A site built largely from β-strands and loops poses a mixed chemical problem: a binder has to cover nonpolar side chains while satisfying backbone groups and accommodating nearby charges. The DUF35 domain-containing protein from Natrialbaceae presented such a surface to an antibody Fv. All structures and binding effects described here were computed, not measured, and may be mistaken.

Target sequence: MQPWFVDFAEGIDDGDPIYLACAECGSTALPPRTVCPECGTRTLEERSLAETATVTASTTIFSSIPEFADETPYTVVIAAFDEGVQLTGQLRGADEVDRGESVTVNVEERGDDEWLITFSPTD

Starting Fv: VH: QVQLVESGGGVVRPGRSLRLSCAASGFFLIFYDMNWVRQAPGKGLEWVAYISDDGSDKYYRDSVKGRFTISRDDSKNTLYLQMNSLRTEDTAVYYCARIKVIYYSSFQAPTFLDVWGLGTTVTVSS VL: DIVMTQSPLSLSVTPGEPASISCRSSQSLGPSISSEFADWYLQKPGHSPQLLIYLTLNQASGVPDRFSGSGSGTEYTLKISRVEAEDVGVYYCMQSDDSSVTFGQGTKLEIK

This is the structural model for those sequences.
């Protein structure tokens, strides 16, 4: 589980995040699987995740867990990619964002092999 | 269509055992962490047990630890709850629930219960 | 352990009027909390619970826009902008830690 996320996050950092999708039904396999989680076929193919996504929700965090306590306030965004992937991340480059706005996915390295997903307004 | 259906409930005396089953359809259980949640008559929801997708991690509420065992048979697409040494306070409707994860960071992935079963009733009475 | 406290425990609302339900997590959520989000579930009379709001803000599939969530840290709120007859039931907030989940006591919503 964790090693796959490091590879995925490094792919985002490099501008080419790879995920698996079912060649038969189109379902995504994130985390990576050897069989489709929906239909059970073994025909999975690598695809590149888009750089942009659409905001489905956001909230500002004023009181947080110790890992982020020195960084409050910050905004958390949930965004959906056209490929059907959903990710959560912290907003950068703006204080807020509305549902339906376009955002670019990035990552921040928080330590050795520790990554955090971020989103920023497109521009 | 995604569905969870529990079975195996019934009326038993204290000290007896029951085994609950939760049959999944429309998705493959092997790819999901799962919960059992119960609801005593006229009461709220109470978490009972957790099992990871590969079965390597299992957790229980303190009041059932040592008496209840969560398990899965992914070849039958079925989740189980073995309930031993039943007590009157175990009387409830039992639900299985599917855990959904949305990835966020290497150290945190928020979860929620996106699919709930229909429930099966366990009554423990003298 | 996390304790989730809902307020109010019972709510009687005239159709078309707003409703608000709050959920407070216990002060002992410090370093051991694994989630900064809360989820909301609705249990309609005679039915199993269903996901309503996930990760504090997101409406589950098929949930009307009149439902919204907010909050952070220890305080979370579910709002219904205009209550309809189909909204009757018991609302539960939920938060998780590393190995378990905790539900609030439930808020029963009734039509006046």
């Amino acid at each position: 589980m964790q090693p796959w996320f490091v590879d995925f996050a490094e792919g985002i950092d490099d501008g080419d995040p790879i995920y698996l999708a079912c060649a038969e039904c189109g379902s995504t396999a994130l985390p990576p699987r050897t069989v489709c989680p929906e239909c059970g076929t073994r025909t999975l193919e690598e695809r590149s995740l888009a750089e942009t996504a659409t905001v489905t929700a956001s909230t500002t965090i004023f009181s947080s867990i110790p890992e982020f306590a020195d960084e409050t306030p910050y905004t958390v965004v949930i965004a959906a990619f056209d490929e059907g992937v959903q990710l959560t991340g912290q907003l950068r480059g703006a204080d807020e964002v509305d549902r339906g706005e376009s955002v670019t996915v990035n990552v921040e390295e928080r330590g050795d092999d520790e990554w955090l997903i971020t989103f920023s307004p497109t521009d | 269509q995604v569905q969870l259906v529990e079975s195996g409930g019934g009326v038993v005396r204290p000290g007896r055992s029951l085994r609950l089953s939760c049959a999944a359809s429309g998705f493959f259980l092997i790819f999901y962490d799962m919960n059992w949640v119960r609801q005593a008559p006229g009461k709220g929801l109470e978490w009972v047990a957790y099992i990871s997708d590969d079965g390597s991690d299992k957790y229980y509420r303190d009041s059932v630890k040592g008496r209840f065992t969560i398990s899965r048979d992914d070849s039958k697409n079925t989740l189980y709850l073995q309930m031993n040494s039943l007590r009157t306070e175990d009387t409830a409707v039992y639900y299985c629930a599917r855990i959904k994860v949305i990835y966020y960071s290497s150290f945190q992935a928020p979860t929620f219960l996106d699919v709930w079963g229909l429930g099966t009733t366990v009554t423990v009475s003298s | 352990d996390i304790v989730m406290t809902q307020s109010p425990l019972s709510l009687s609302v005239t159709p078309g009027e707003p409703a608000s339900i709050s959920c407070r997590s216990s002060q002992s959520l410090g370093p051991s909390i694994s989630s900064e989000f809360a989820d909301w579930y609705l249990q309609k009379p005679g039915h199993s619970p269903q996901l309503l709001i996930y990760l504090t803000l997101n409406q589950a599939s098929g949930v009307p826009d009149r439902f919204s969530g907010s909050g952070s840290g220890t305080e979370y709120t579910l709002k219904i902008s205009r209550v309809e007859a189909e909204d009757v039931g018991v609302y539960y907030c939920m938060q998780s830690d590393d190995s378990s989940v905790t539900f609030g006591q439930g808020t029963k919503l009734e039509i006046k």

Numbering ran sequentially along each chain. Binder residues carry the prefix VH or VL, and unprefixed residues belong to the target. Each candidate was compared with the parent sequence, the best design up to that point.

## VH S106R

VH S106, in CDR-H3, touched F5 and E114 and hydrogen-bonded to the W115 backbone. Replacing it with arginine left predicted affinity essentially unchanged, and serine stayed. In a shifted pose, arginine formed a salt bridge with E67 and met F68, which may have offset the lost bonds to W115.

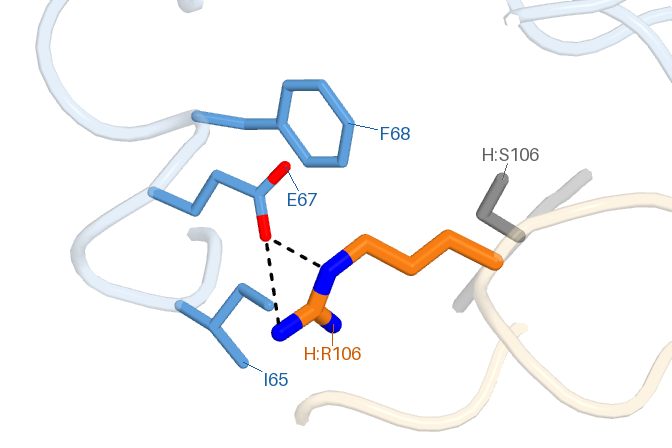
VH S106R beside I65, E67 and F68, with the old binder laid onto the new pose, the old side chain gray, the new one orange and target residues blue. Only one of the repeated predictions is pictured each time, with dashes for its possible hydrogen bonds; some don't hold up in repeat predictions, and the text doesn't count them.

## VH S106I

Isoleucine was next substituted for the same serine beside W115. This candidate came out behind in the prediction. No reliable pose emerged, so one can only suspect that it disturbed the serine's bonds without supplying an alternative.

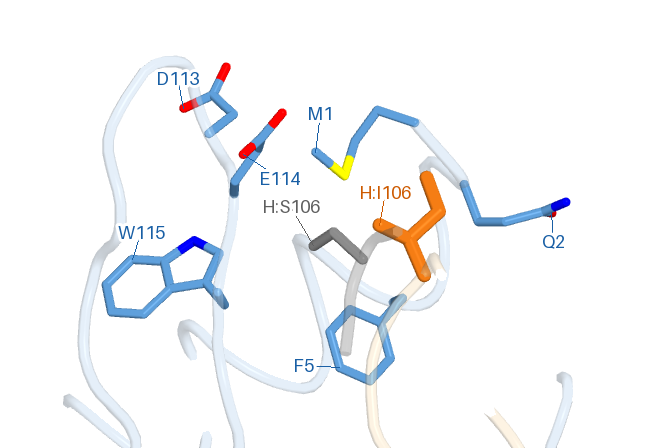
VH S106I with F5, E114 and W115.

## VH F107G

The ring of VH F107, which lay against E67 and F68, was removed by replacement with glycine. The change was predicted to weaken binding. The complex could not be placed with confidence, although lost contact area and a more flexible CDR-H3 were plausible causes.

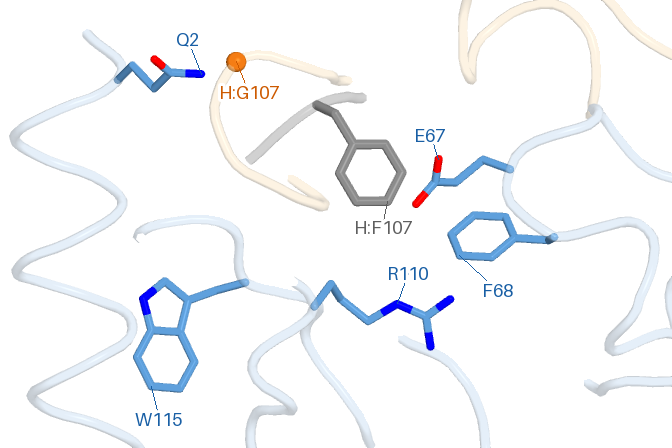
VH F107G laid onto the earlier pose, near E67, F68 and R110.

## VH F28V

In CDR-H1, valine replaced VH F28, which spanned the target loop at P37, E38, C39 and G40. Predicted affinity increased greatly, and this candidate became the parent sequence. Valine touched only P37, while VH F107 exchanged F68 for E114. The loop may have accommodated an aliphatic group more easily than a bulky ring, but the contacts alone did not explain so large a gain.

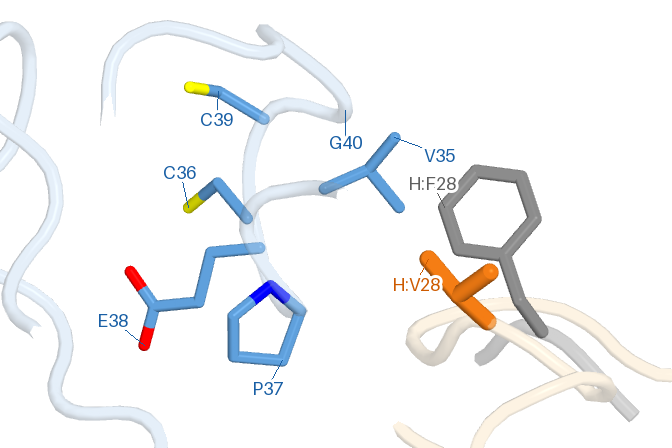
VH F28V against the target loop from V35 to G40.

## VL L29D

VL L29, a CDR-L1 residue with no persistent target contact, was changed to aspartate. The candidate was expected to be a stronger binder, and the replacement was carried forward. Aspartate lay against S63, where a polar group probably suited the serine-containing loop better than leucine did.

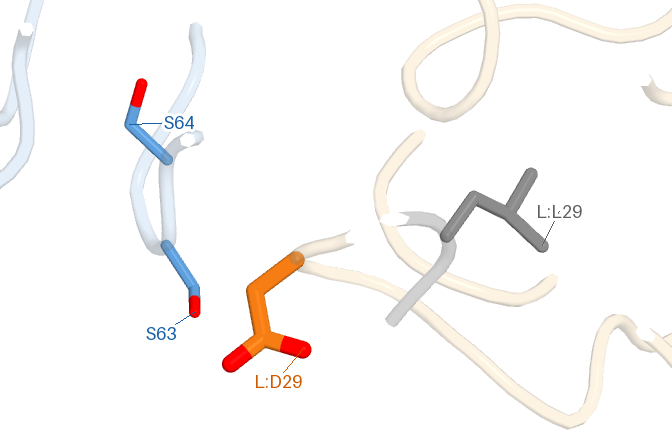
VL L29D near S63 and S64, with the old binder laid onto the new pose.

## VH Y104P

Proline replaced VH Y104, a CDR-H3 residue that contacted F68, T88, G89, Q90 and L116, hydrogen-bonded to Q90 and paired with the I117 backbone. Predicted affinity decreased sharply. The pose shifted, proline settled among W4, F5, F8, L87 and I117, and VH S106 lost its backbone pairing with W115. Lacking both a phenol group and a backbone NH, proline presumably could not maintain the tyrosine's network.

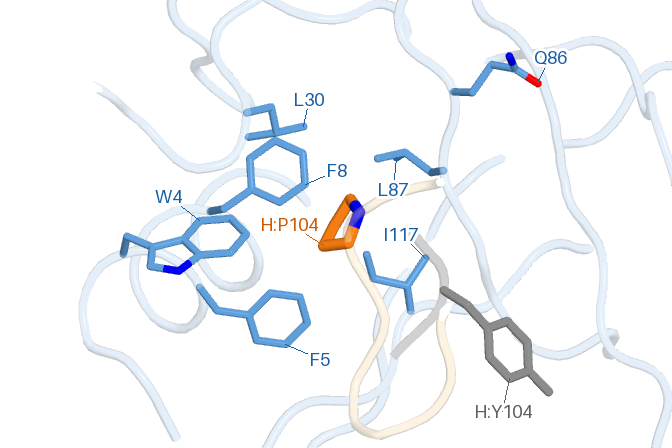
VH Y104P among W4, F5, F8, L87 and I117, with the old binder laid onto the new pose.

## VH Y104V

The same tyrosine, bonded to Q90 and I117, was then exchanged for valine. The prediction put this candidate far behind, and no dependable pose was obtained. Since valine has a backbone NH, the result suggested that the tyrosine side chain itself mattered.

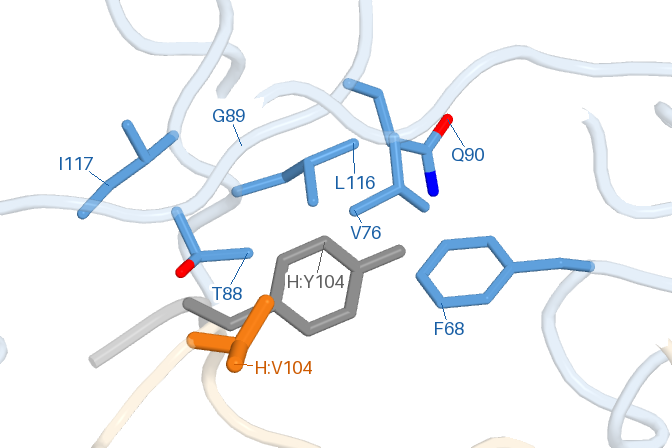
VH Y104V with F68, T88, Q90, L116 and I117.

## VH V28M

VH V28, which now touched P37 and shared a backbone hydrogen bond with it, was replaced by methionine. The two designs came out about level in the prediction, so valine remained. Methionine preserved both interactions and reached G40. The position apparently tolerated different nonaromatic, nonpolar side chains, with no evident benefit from extra reach.

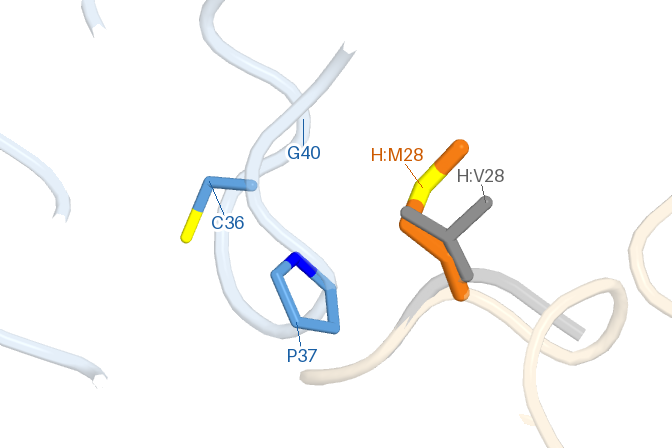
VH V28M beside C36, P37 and G40.

## VH I102D

Aspartate replaced VH I102, which rested against Q86 and L87 and hydrogen-bonded through its backbone to T88. This was predicted to weaken binding severely. Aspartate bonded to T88 but gave up Q86 and L87, and VH Y103 lost its backbone pairing with T88. A charged group was probably a poor substitute for isoleucine's close fit against this strand.

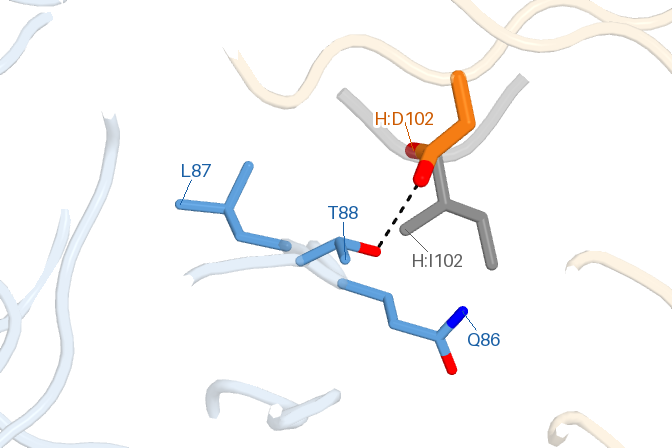
VH I102D alongside Q86, L87 and T88.

## VH P110L

Later in CDR-H3, VH P110 touched T88 and was changed to leucine. The result was expected to be a weaker binder. Leucine still met T88, but the backbone of VH I102 no longer bonded to that residue. Proline's rigidity may have helped to shape the loop.

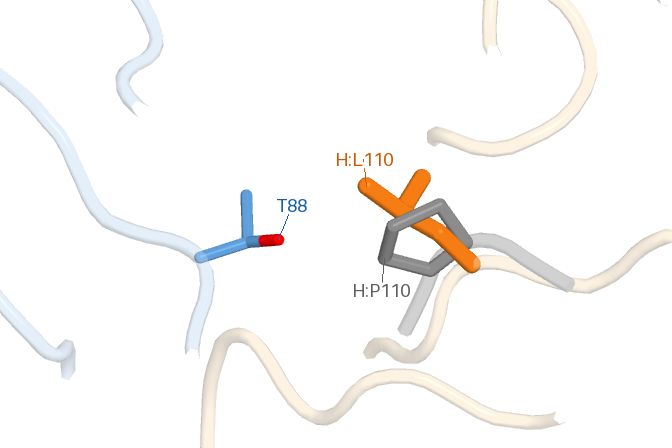
VH P110L next to T88.

## VL N58L

In CDR-L2, leucine took the place of VL N58, which hydrogen-bonded to T56. This candidate came out ahead in the prediction and became the parent sequence. Leucine covered T56, A57 and I78, suggesting that nonpolar contact on these strands was worth more than the hydrogen bond. Distant changes may also have contributed: VH D53 regained a salt bridge with R33 and VH F107 returned to E67 and F68, although VH I102 lost its bond to T88.

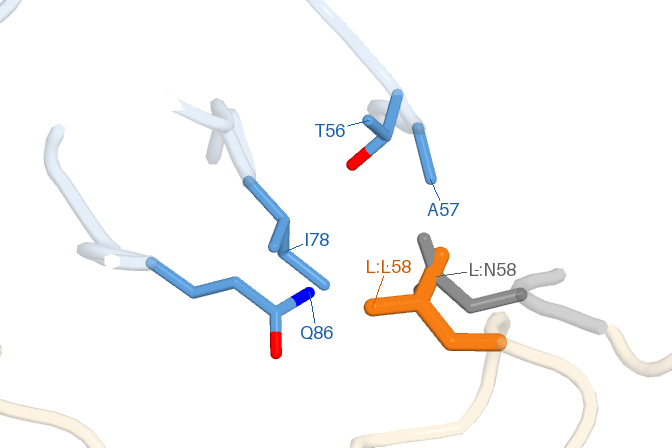
VL N58L with T56, A57, I78 and Q86.

## VH Y104F

Phenylalanine removed only the hydroxyl of VH Y104, the residue bonded to Q90 and I117. Predicted affinity fell steeply. The ring touched V76, T88 and G89, both bonds were absent, and VH Y103 no longer paired with T88. Together with the proline and valine results, this implied that the hydroxyl, probably through Q90, held CDR-H3 in register.

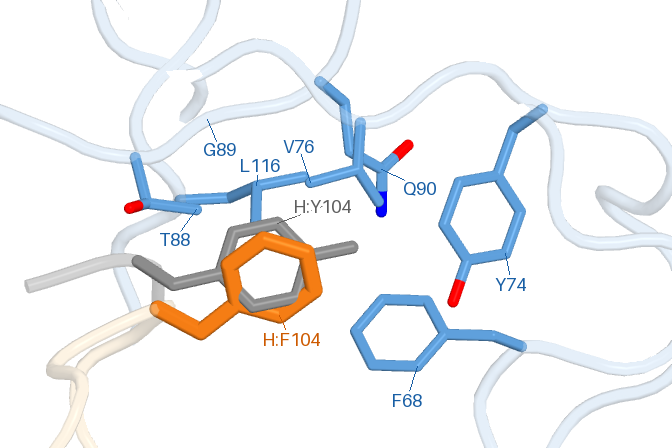
VH Y104F among F68, V76, T88, G89 and Q90.

## VH F107L

VH F107, by now in contact with E67, F68, R110 and E114, was replaced by leucine. The replacement was predicted to weaken binding. Leucine retained E67 and E114 but lost F68 and R110. As with glycine, the likely deficit was a broad ring able to meet aromatic and cationic neighbours.

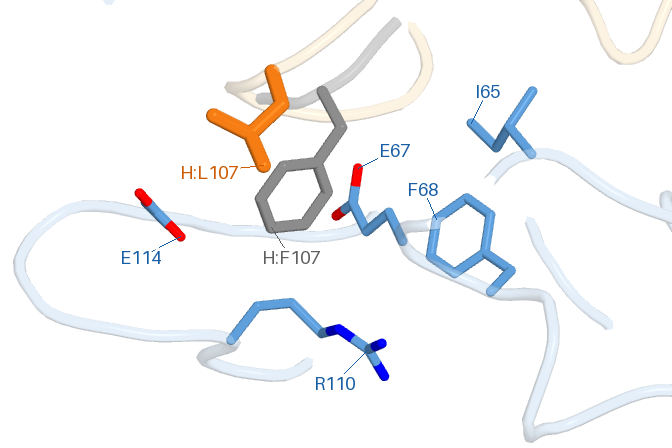
VH F107L with E67, F68, R110 and E114.

## VH S106D

Aspartate was introduced at VH S106, which touched E114 and bonded to the W115 backbone. The candidate was expected to be a much weaker binder. Aspartate left those partners for M1, Q2 and F5, bonding to the Q2 backbone. Repulsion from D113 and E114 may have displaced it, and unlike arginine it found no compensating salt bridge.

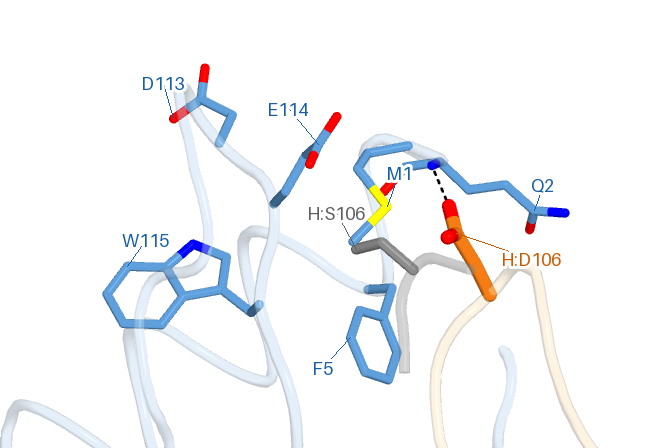
VH S106D with M1, Q2, F5, D113, E114 and W115.

## VH I102L

VH I102, lying against Q86 and L87, was exchanged for its isomer leucine. This candidate came out far behind in the prediction. Leucine kept only Q86, and VH F107 lost E67, F68 and R110. Given the similar outcome with aspartate, the position seemed to depend on isoleucine's β-branched shape, with hydrophobicity alone being insufficient.

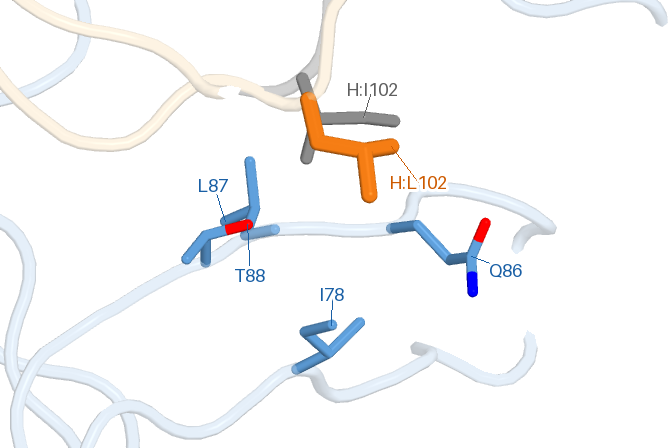
VH I102L near I78, Q86, L87 and T88.

## VL Q59R

Arginine replaced VL Q59 in CDR-L2, which had bonded to R99 in the starting design but had no lasting contact in the parent sequence. Predicted affinity scarcely moved, and glutamine was retained. Arginine brought a like charge near R99, perhaps with enough solvent exposure to soften the repulsion.

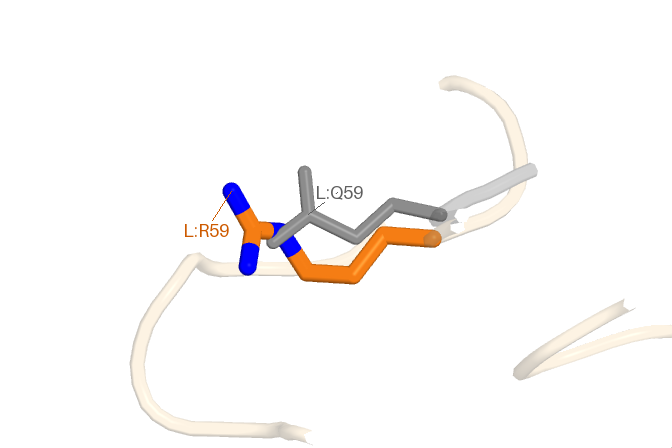
VL Q59R, with no target residue close enough to be drawn.

## The resulting design

The best design combined VH F28V with VL L29D/N58L. It came out far ahead of the starting Fv in the prediction, and its interface was modelled with confidence.

Final Fv: VH: QVQLVESGGGVVRPGRSLRLSCAASGFVLIFYDMNWVRQAPGKGLEWVAYISDDGSDKYYRDSVKGRFTISRDDSKNTLYLQMNSLRTEDTAVYYCARIKVIYYSSFQAPTFLDVWGLGTTVTVSS VL: DIVMTQSPLSLSVTPGEPASISCRSSQSDGPSISSEFADWYLQKPGHSPQLLIYLTLLQASGVPDRFSGSGSGTEYTLKISRVEAEDVGVYYCMQSDDSSVTFGQGTKLEIK

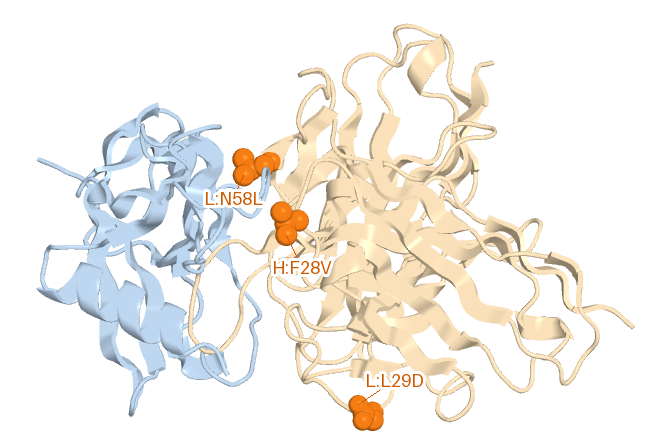
The whole final complex, with the target pale blue, the binder pale orange and the side chains that differ from the start as orange spheres.

The predictions favored a binder whose CDR-H3 paired with the target backbone, through VH Y103 to T88, VH Y104 to I117 and VH S106 to W115. The preferred side chains there were specific: isoleucine at VH 102 against Q86 and L87, tyrosine at VH 104 for Q90, an aromatic ring at VH 107 and proline at VH 110. Serine suited VH 106, where arginine was the only tested alternative to match it, in a shifted pose.

Around this core, the predictions favored valine or methionine at VH 28 beside P37, and leucine at VL 58 over T56, A57 and I78. Aspartate was preferred at VL 29, although its contact with S63 did not persist in the final model and its role remained uncertain. VH F31, VH D53, VL E36 and VL F37 also contacted the target but, like VH Y103, were never varied.

The replacements to avoid, as predicted, were those that removed the hydroxyl at VH 104, altered the shape or charge of VH 102, put aspartate or isoleucine at VH 106, or took the ring from VH 107 or VH 110. This target was modelled as intolerant of even conservative changes in CDR-H3, and the predicted gains all came from the surrounding loops.